The target is a TfoX/Sxy family protein from Chloroflexota, possibly a single domain of it: MAWEKPSQELIDALEAVTPPPPVERRKMFGMPACFVNGYMFAGVFGHTIMLRLPEAEREKLLRNGGEPFAPMGRTMREYVCPPPSLVADRAKLRPWIKKAQAYAESLPPKQPKPRKGVAASRKPPRP

The starting binder is a nanobody, numbered sequentially rather than by an antibody scheme: QVQLVESGGGLVQPGGSLRLSCAASGFTLRDYYSSWVRQAPGEGFEWVSSISKSGTIYDGDSAKGRFTTSRDDAKNTLYLQMSNLQPEDTGVYYCATSDDDDAPFLYDSWGQGTQVTVSS

The site on the target combines hydrophobic residues, including Trp3, Phe29, Met40 and Met72, with basic ones such as Arg52, Arg74, Lys110 and Arg115. The nanobody meets it largely through its CDR3 loop and framework. Every structure and outcome here is a computed prediction, with no measured affinity behind it. Each candidate is compared with the baseline, the best design so far.

Problem: Binder Asp102, in CDR3, forms a salt bridge with target Arg52. What does D102L do?

Solution: Predicted affinity is about unchanged, and the baseline stays. Leucine loses the bridge and only grazes target Met76. The pose shifts and binder Asp99 pairs with target Lys110, which may compensate.

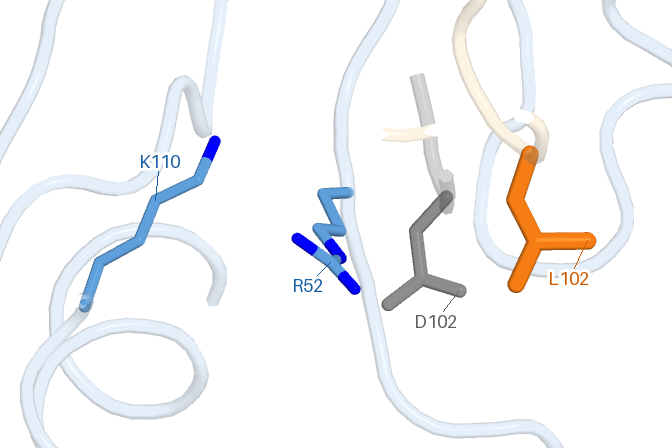
D102L near target Arg52 and Lys110, with the old side chain gray, the new one orange and target residues blue. Here and below, any dashes link polar atoms that lie close in one sampled model; some don't hold up in repeat predictions, and the text doesn't count them.

Problem: Binder Tyr107, in CDR3, rests against target Phe29. How does Y107F fare?

Solution: Predicted binding is stronger, and this candidate becomes the baseline. Phe107 contacts target Trp3 and Met72 as well as Phe29. Removing the hydroxyl probably lets the ring settle among these nonpolar side chains.

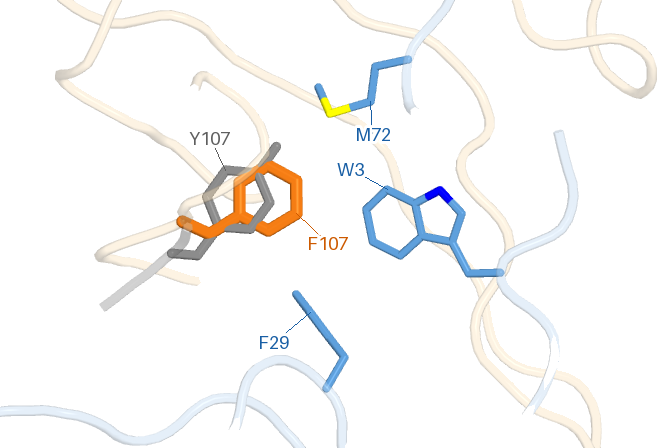
Y107F with target Trp3, Phe29 and Met72.

Problem: Binder Tyr32, in CDR1, lies against target Arg115. What follows from Y32M?

Solution: Predicted affinity decreases, so tyrosine stays. Methionine finds no lasting contact, perhaps because a flexible chain lacks the flat face that a ring offers to arginine.

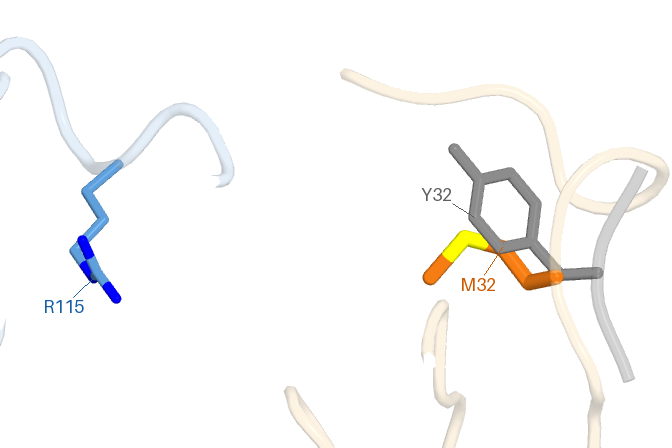
Y32M with target Arg115.

Problem: Binder Asp101, in CDR3, has a backbone hydrogen bond with target Arg74. What is the effect of D101W?

Solution: The predicted effect is strongly negative, and the swap is dropped. Tryptophan has no stable partner, the pose shifts, and binder Tyr33 leaves target Met72. A bulky, uncharged ring may be hard to accommodate in this acidic stretch of the loop.

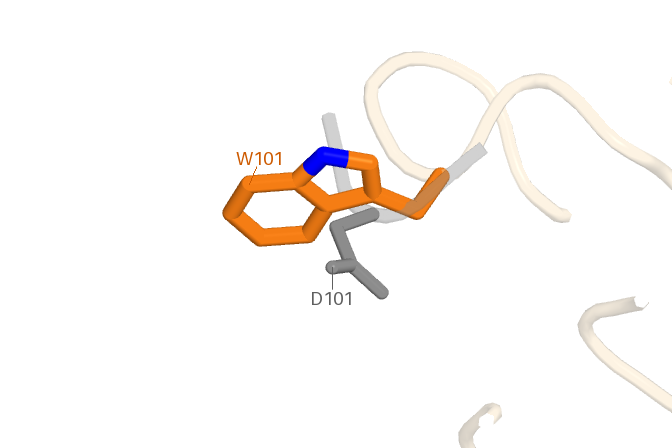
D101W, with no target residue near enough to draw.

Problem: In CDR3, binder Phe107 touches target Trp3, Phe29 and Met72, while binder Asp108 forms a salt bridge with target Arg115. What happens with F107K+D108F?

Solution: This candidate is far inferior by the score, and the baseline holds. No reliable pose emerges, so new contacts cannot be described. Placing a charge among hydrophobic residues and removing a salt bridge could each hurt, but their effects cannot be separated.

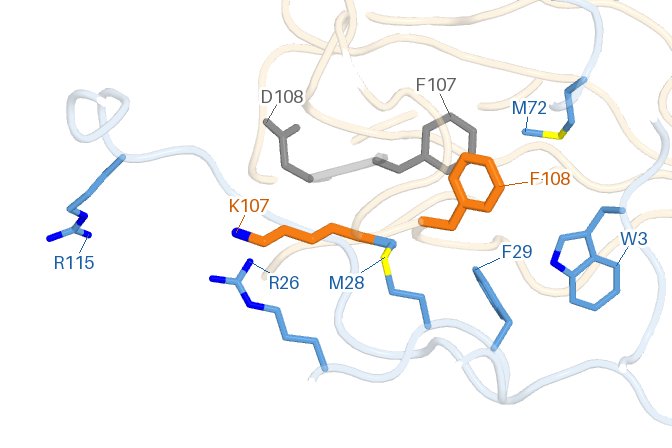
F107K+D108F with target Trp3, Arg26, Met28, Phe29, Met72 and Arg115.

Problem: Binder Ala103, in CDR3, sits against target Tyr79. What does A103E bring?

Solution: Predicted affinity increases, and the swap joins Y107F in the baseline. Glu103 forms a salt bridge with target Arg52, hydrogen-bonds to Tyr79 and lies against Met76 and Tyr79. Its length and charge likely let it engage polar groups that alanine cannot.

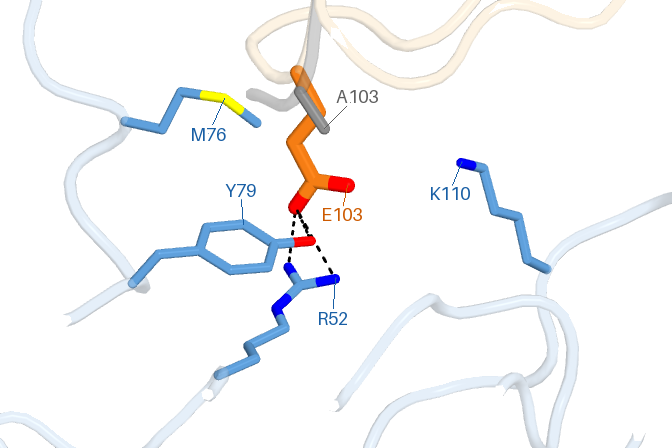
A103E with target Arg52, Met76, Tyr79 and Lys110.

Problem: In this baseline, binder Asp101 has no persistent target contact. How does D101E compare?

Solution: The predicted effect is neutral, and aspartate remains. Glu101 makes a backbone hydrogen bond with target Arg74. Keeping the charge and adding little bulk may explain why it is tolerated where tryptophan is not.

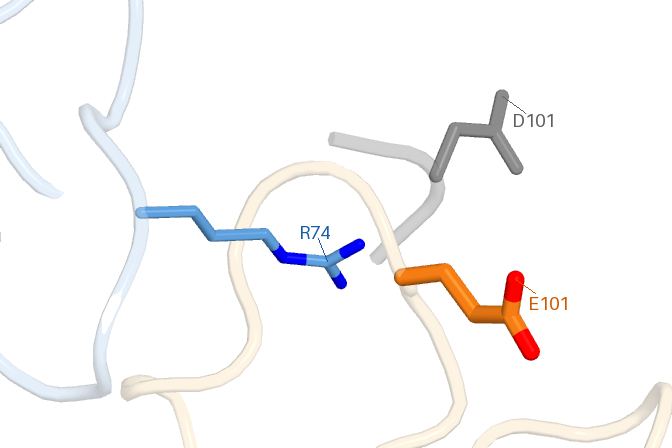
D101E with target Arg74.

Problem: Binder Tyr32 still leans on target Arg115. What comes of Y32I?

Solution: Predicted binding is weaker, and the swap is set aside. Like methionine, isoleucine fails to hold a contact, suggesting that hydrophobicity alone is not enough here.

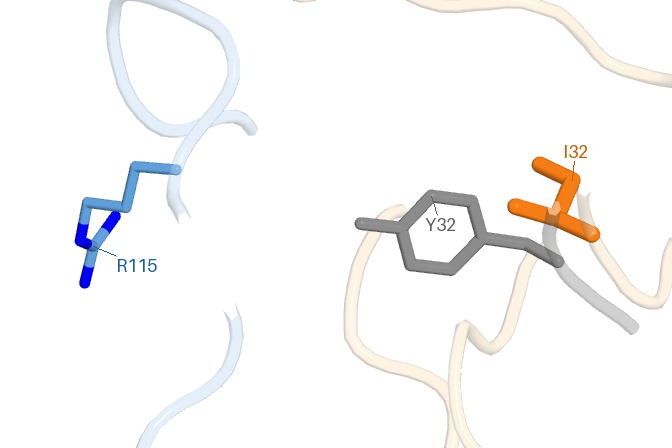
Y32I with target Arg115.

Problem: What if Y32H puts a different ring where binder Tyr32 meets target Arg115?

Solution: The candidate is inferior by the score and is not kept. Histidine hydrogen-bonds to target Arg115 but loses the packing. Its smaller, more polar ring probably covers the arginine less well.

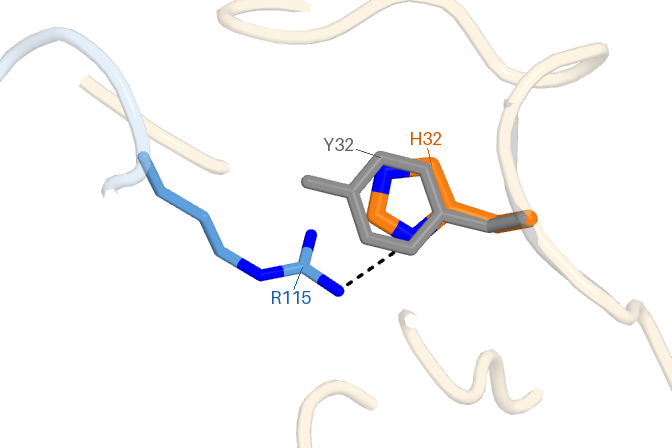
Y32H with target Arg115.

Problem: Y32F removes only the hydroxyl from the binder ring beside target Arg115. What is the result?

Solution: Predicted affinity holds about level, and the baseline keeps tyrosine. Phe32 lies against target Lys113 and Arg115. Together, the swaps here suggest that the six-membered aromatic ring matters and the hydroxyl is dispensable.

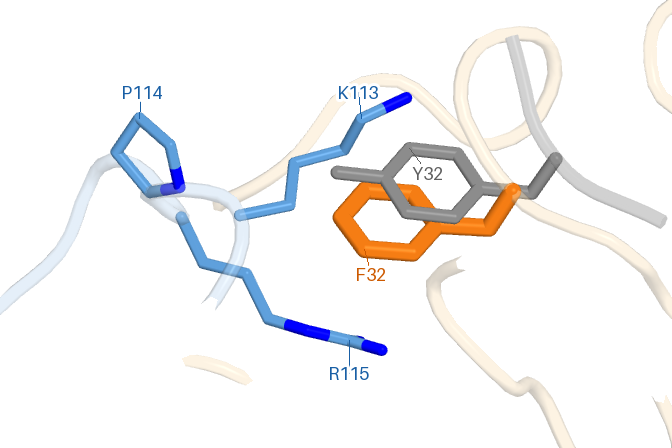
Y32F with target Lys113, Pro114 and Arg115.

Problem: Binder Phe105, in CDR3, nestles among target Trp3, Met28, Met31, Phe45, Met50, Phe69, Pro71, Met72 and Met76. How does F105V perform?

Solution: The predicted effect is negative, so phenylalanine stays. Valine reaches only target Trp3, Pro71, Met72 and Met76. It appears too small to fill this hydrophobic pocket.

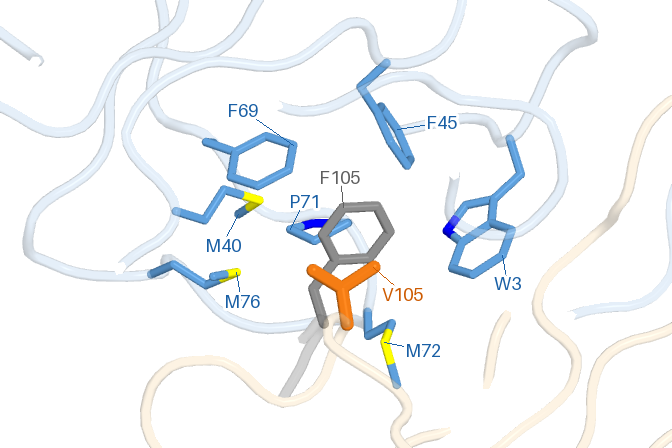
F105V with target Trp3, Met40, Phe45, Phe69, Pro71, Met72 and Met76.

Problem: In CDR3, binder Pro104 touches target Met72, and binder Leu106 touches target Met28 and Met40. What does P104A+L106I do?

Solution: The pair is superior by the score, and both swaps enter the baseline. Ala104 just brushes target Met72 and Met76, while Ile106 meets target Phe35 and Met40. Binder Asp101 and Asp102 gain salt bridges to target Arg74, though binder Asp100 loses its bridge to target Lys110. The loop may settle more favorably, but neither swap can be credited alone.

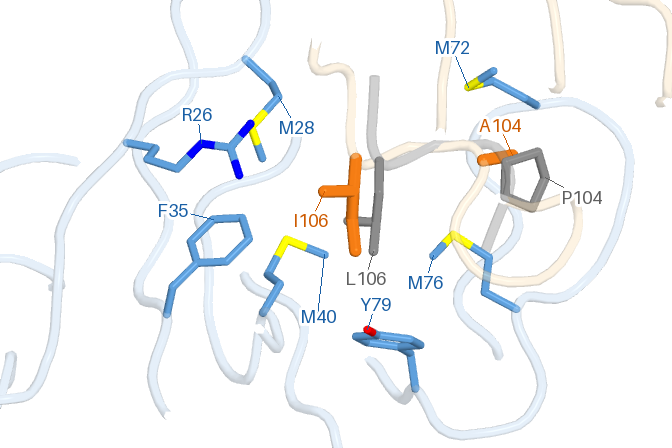
P104A+L106I with target residues including Met28, Phe35, Met40, Met72 and Met76.

Problem: Binder Glu103 now forms salt bridges with target Arg52 and Lys110. What follows from E103I?

Solution: Predicted affinity decreases sharply, and glutamate is retained. Isoleucine contacts target Met76 and Tyr79 but forms neither bridge. As with the earlier gain over alanine, charge pairing seems to be what counts here.

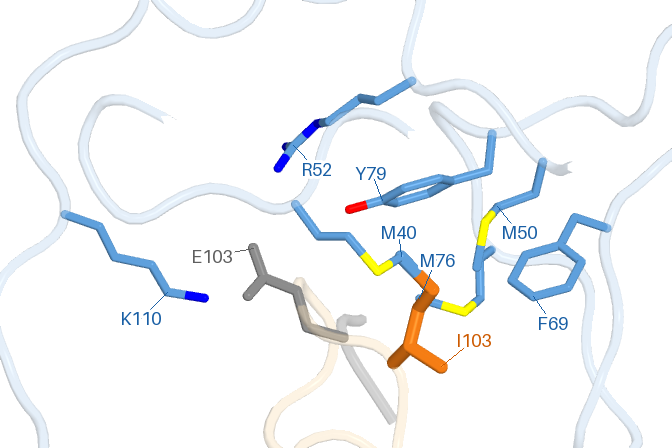
E103I with target residues including Arg52, Met76, Tyr79 and Lys110.

Problem: Binder Lys53, in CDR2, sits near the like charge of target Lys113. How does K53G fare?

Solution: Predicted binding is much the same, so lysine stays. Glycine removes the charge and makes no steady contact. Any repulsion may have been mild, since flexible lysines can turn toward water.

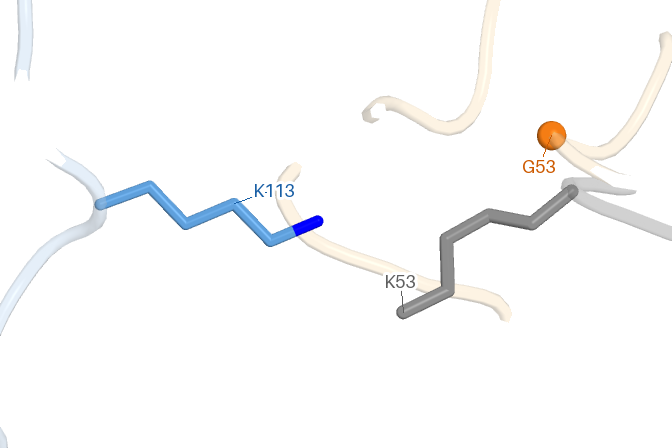
K53G with target Lys113.

Problem: Binder Ser35, in CDR1, skims target Met72, and binder Asp108 pairs with target Arg115. What happens with S35G+D108E?

Solution: Predicted binding is weaker, and neither swap is kept. Gly35 has no lasting contact, while Glu108 bridges to target Arg26 and Lys110 instead of Arg115. Binder Val37 loses target Trp3, and binder Tyr94 and Ala96 lose target Phe29. The redirected acid or a looser backbone at glycine could be responsible.

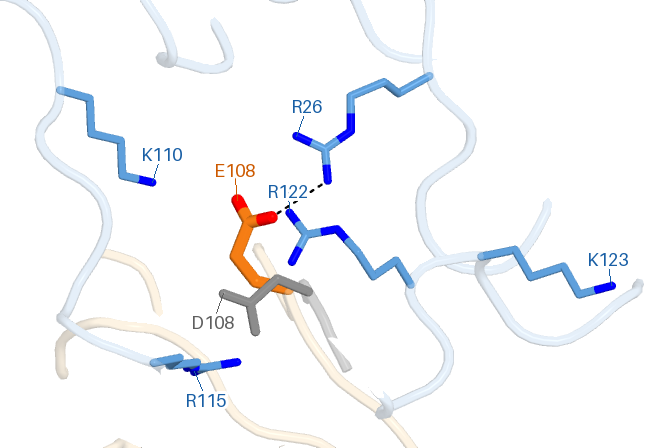
D108E with target Arg26, Lys110, Arg115, Arg122 and Lys123.

The best design overall carries A103E+P104A+L106I+Y107F, and its predicted binding is far stronger than that of the start: QVQLVESGGGLVQPGGSLRLSCAASGFTLRDYYSSWVRQAPGEGFEWVSSISKSGTIYDGDSAKGRFTTSRDDAKNTLYLQMSNLQPEDTGVYYCATSDDDDEAFIFDSWGQGTQVTVSS

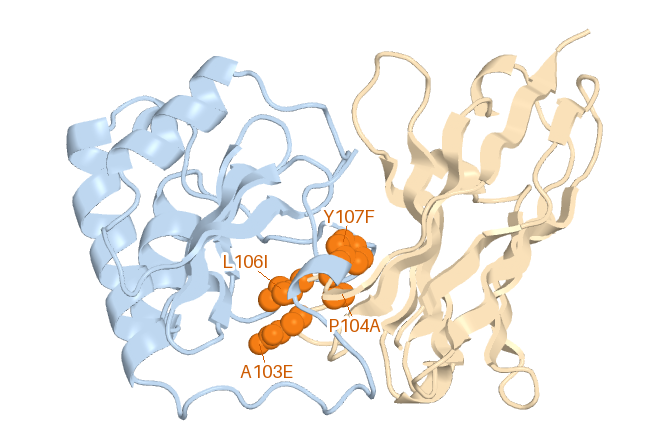
The final complex, with the target pale blue, the binder pale orange and side chains that differ from the start as orange spheres.

The predictions favor a binder whose CDR3 has a hydrophobic center flanked by acids. Position 105 calls for a large ring to fill the target's methionine-rich pocket, and 107 for phenylalanine against target Trp3, Phe29 and Met72. Binder Ala104 and Ile106 are favored as a pair. Glutamate suits 103, where it reaches target Arg52 and Lys110, and either acid serves at 101. In CDR1, position 32 prefers tyrosine or phenylalanine against target Arg115. Binder Asp108 pairs with that same arginine and seems worth keeping, although it is never changed alone. Framework Val37, Phe45, Trp47 and Trp110 of the binder add packing that no swap tests.

The predictions disfavor an aliphatic chain or histidine at 32, tryptophan at 101, losing the charge at 103, shrinking 105, and the combinations F107K+D108F and S35G+D108E.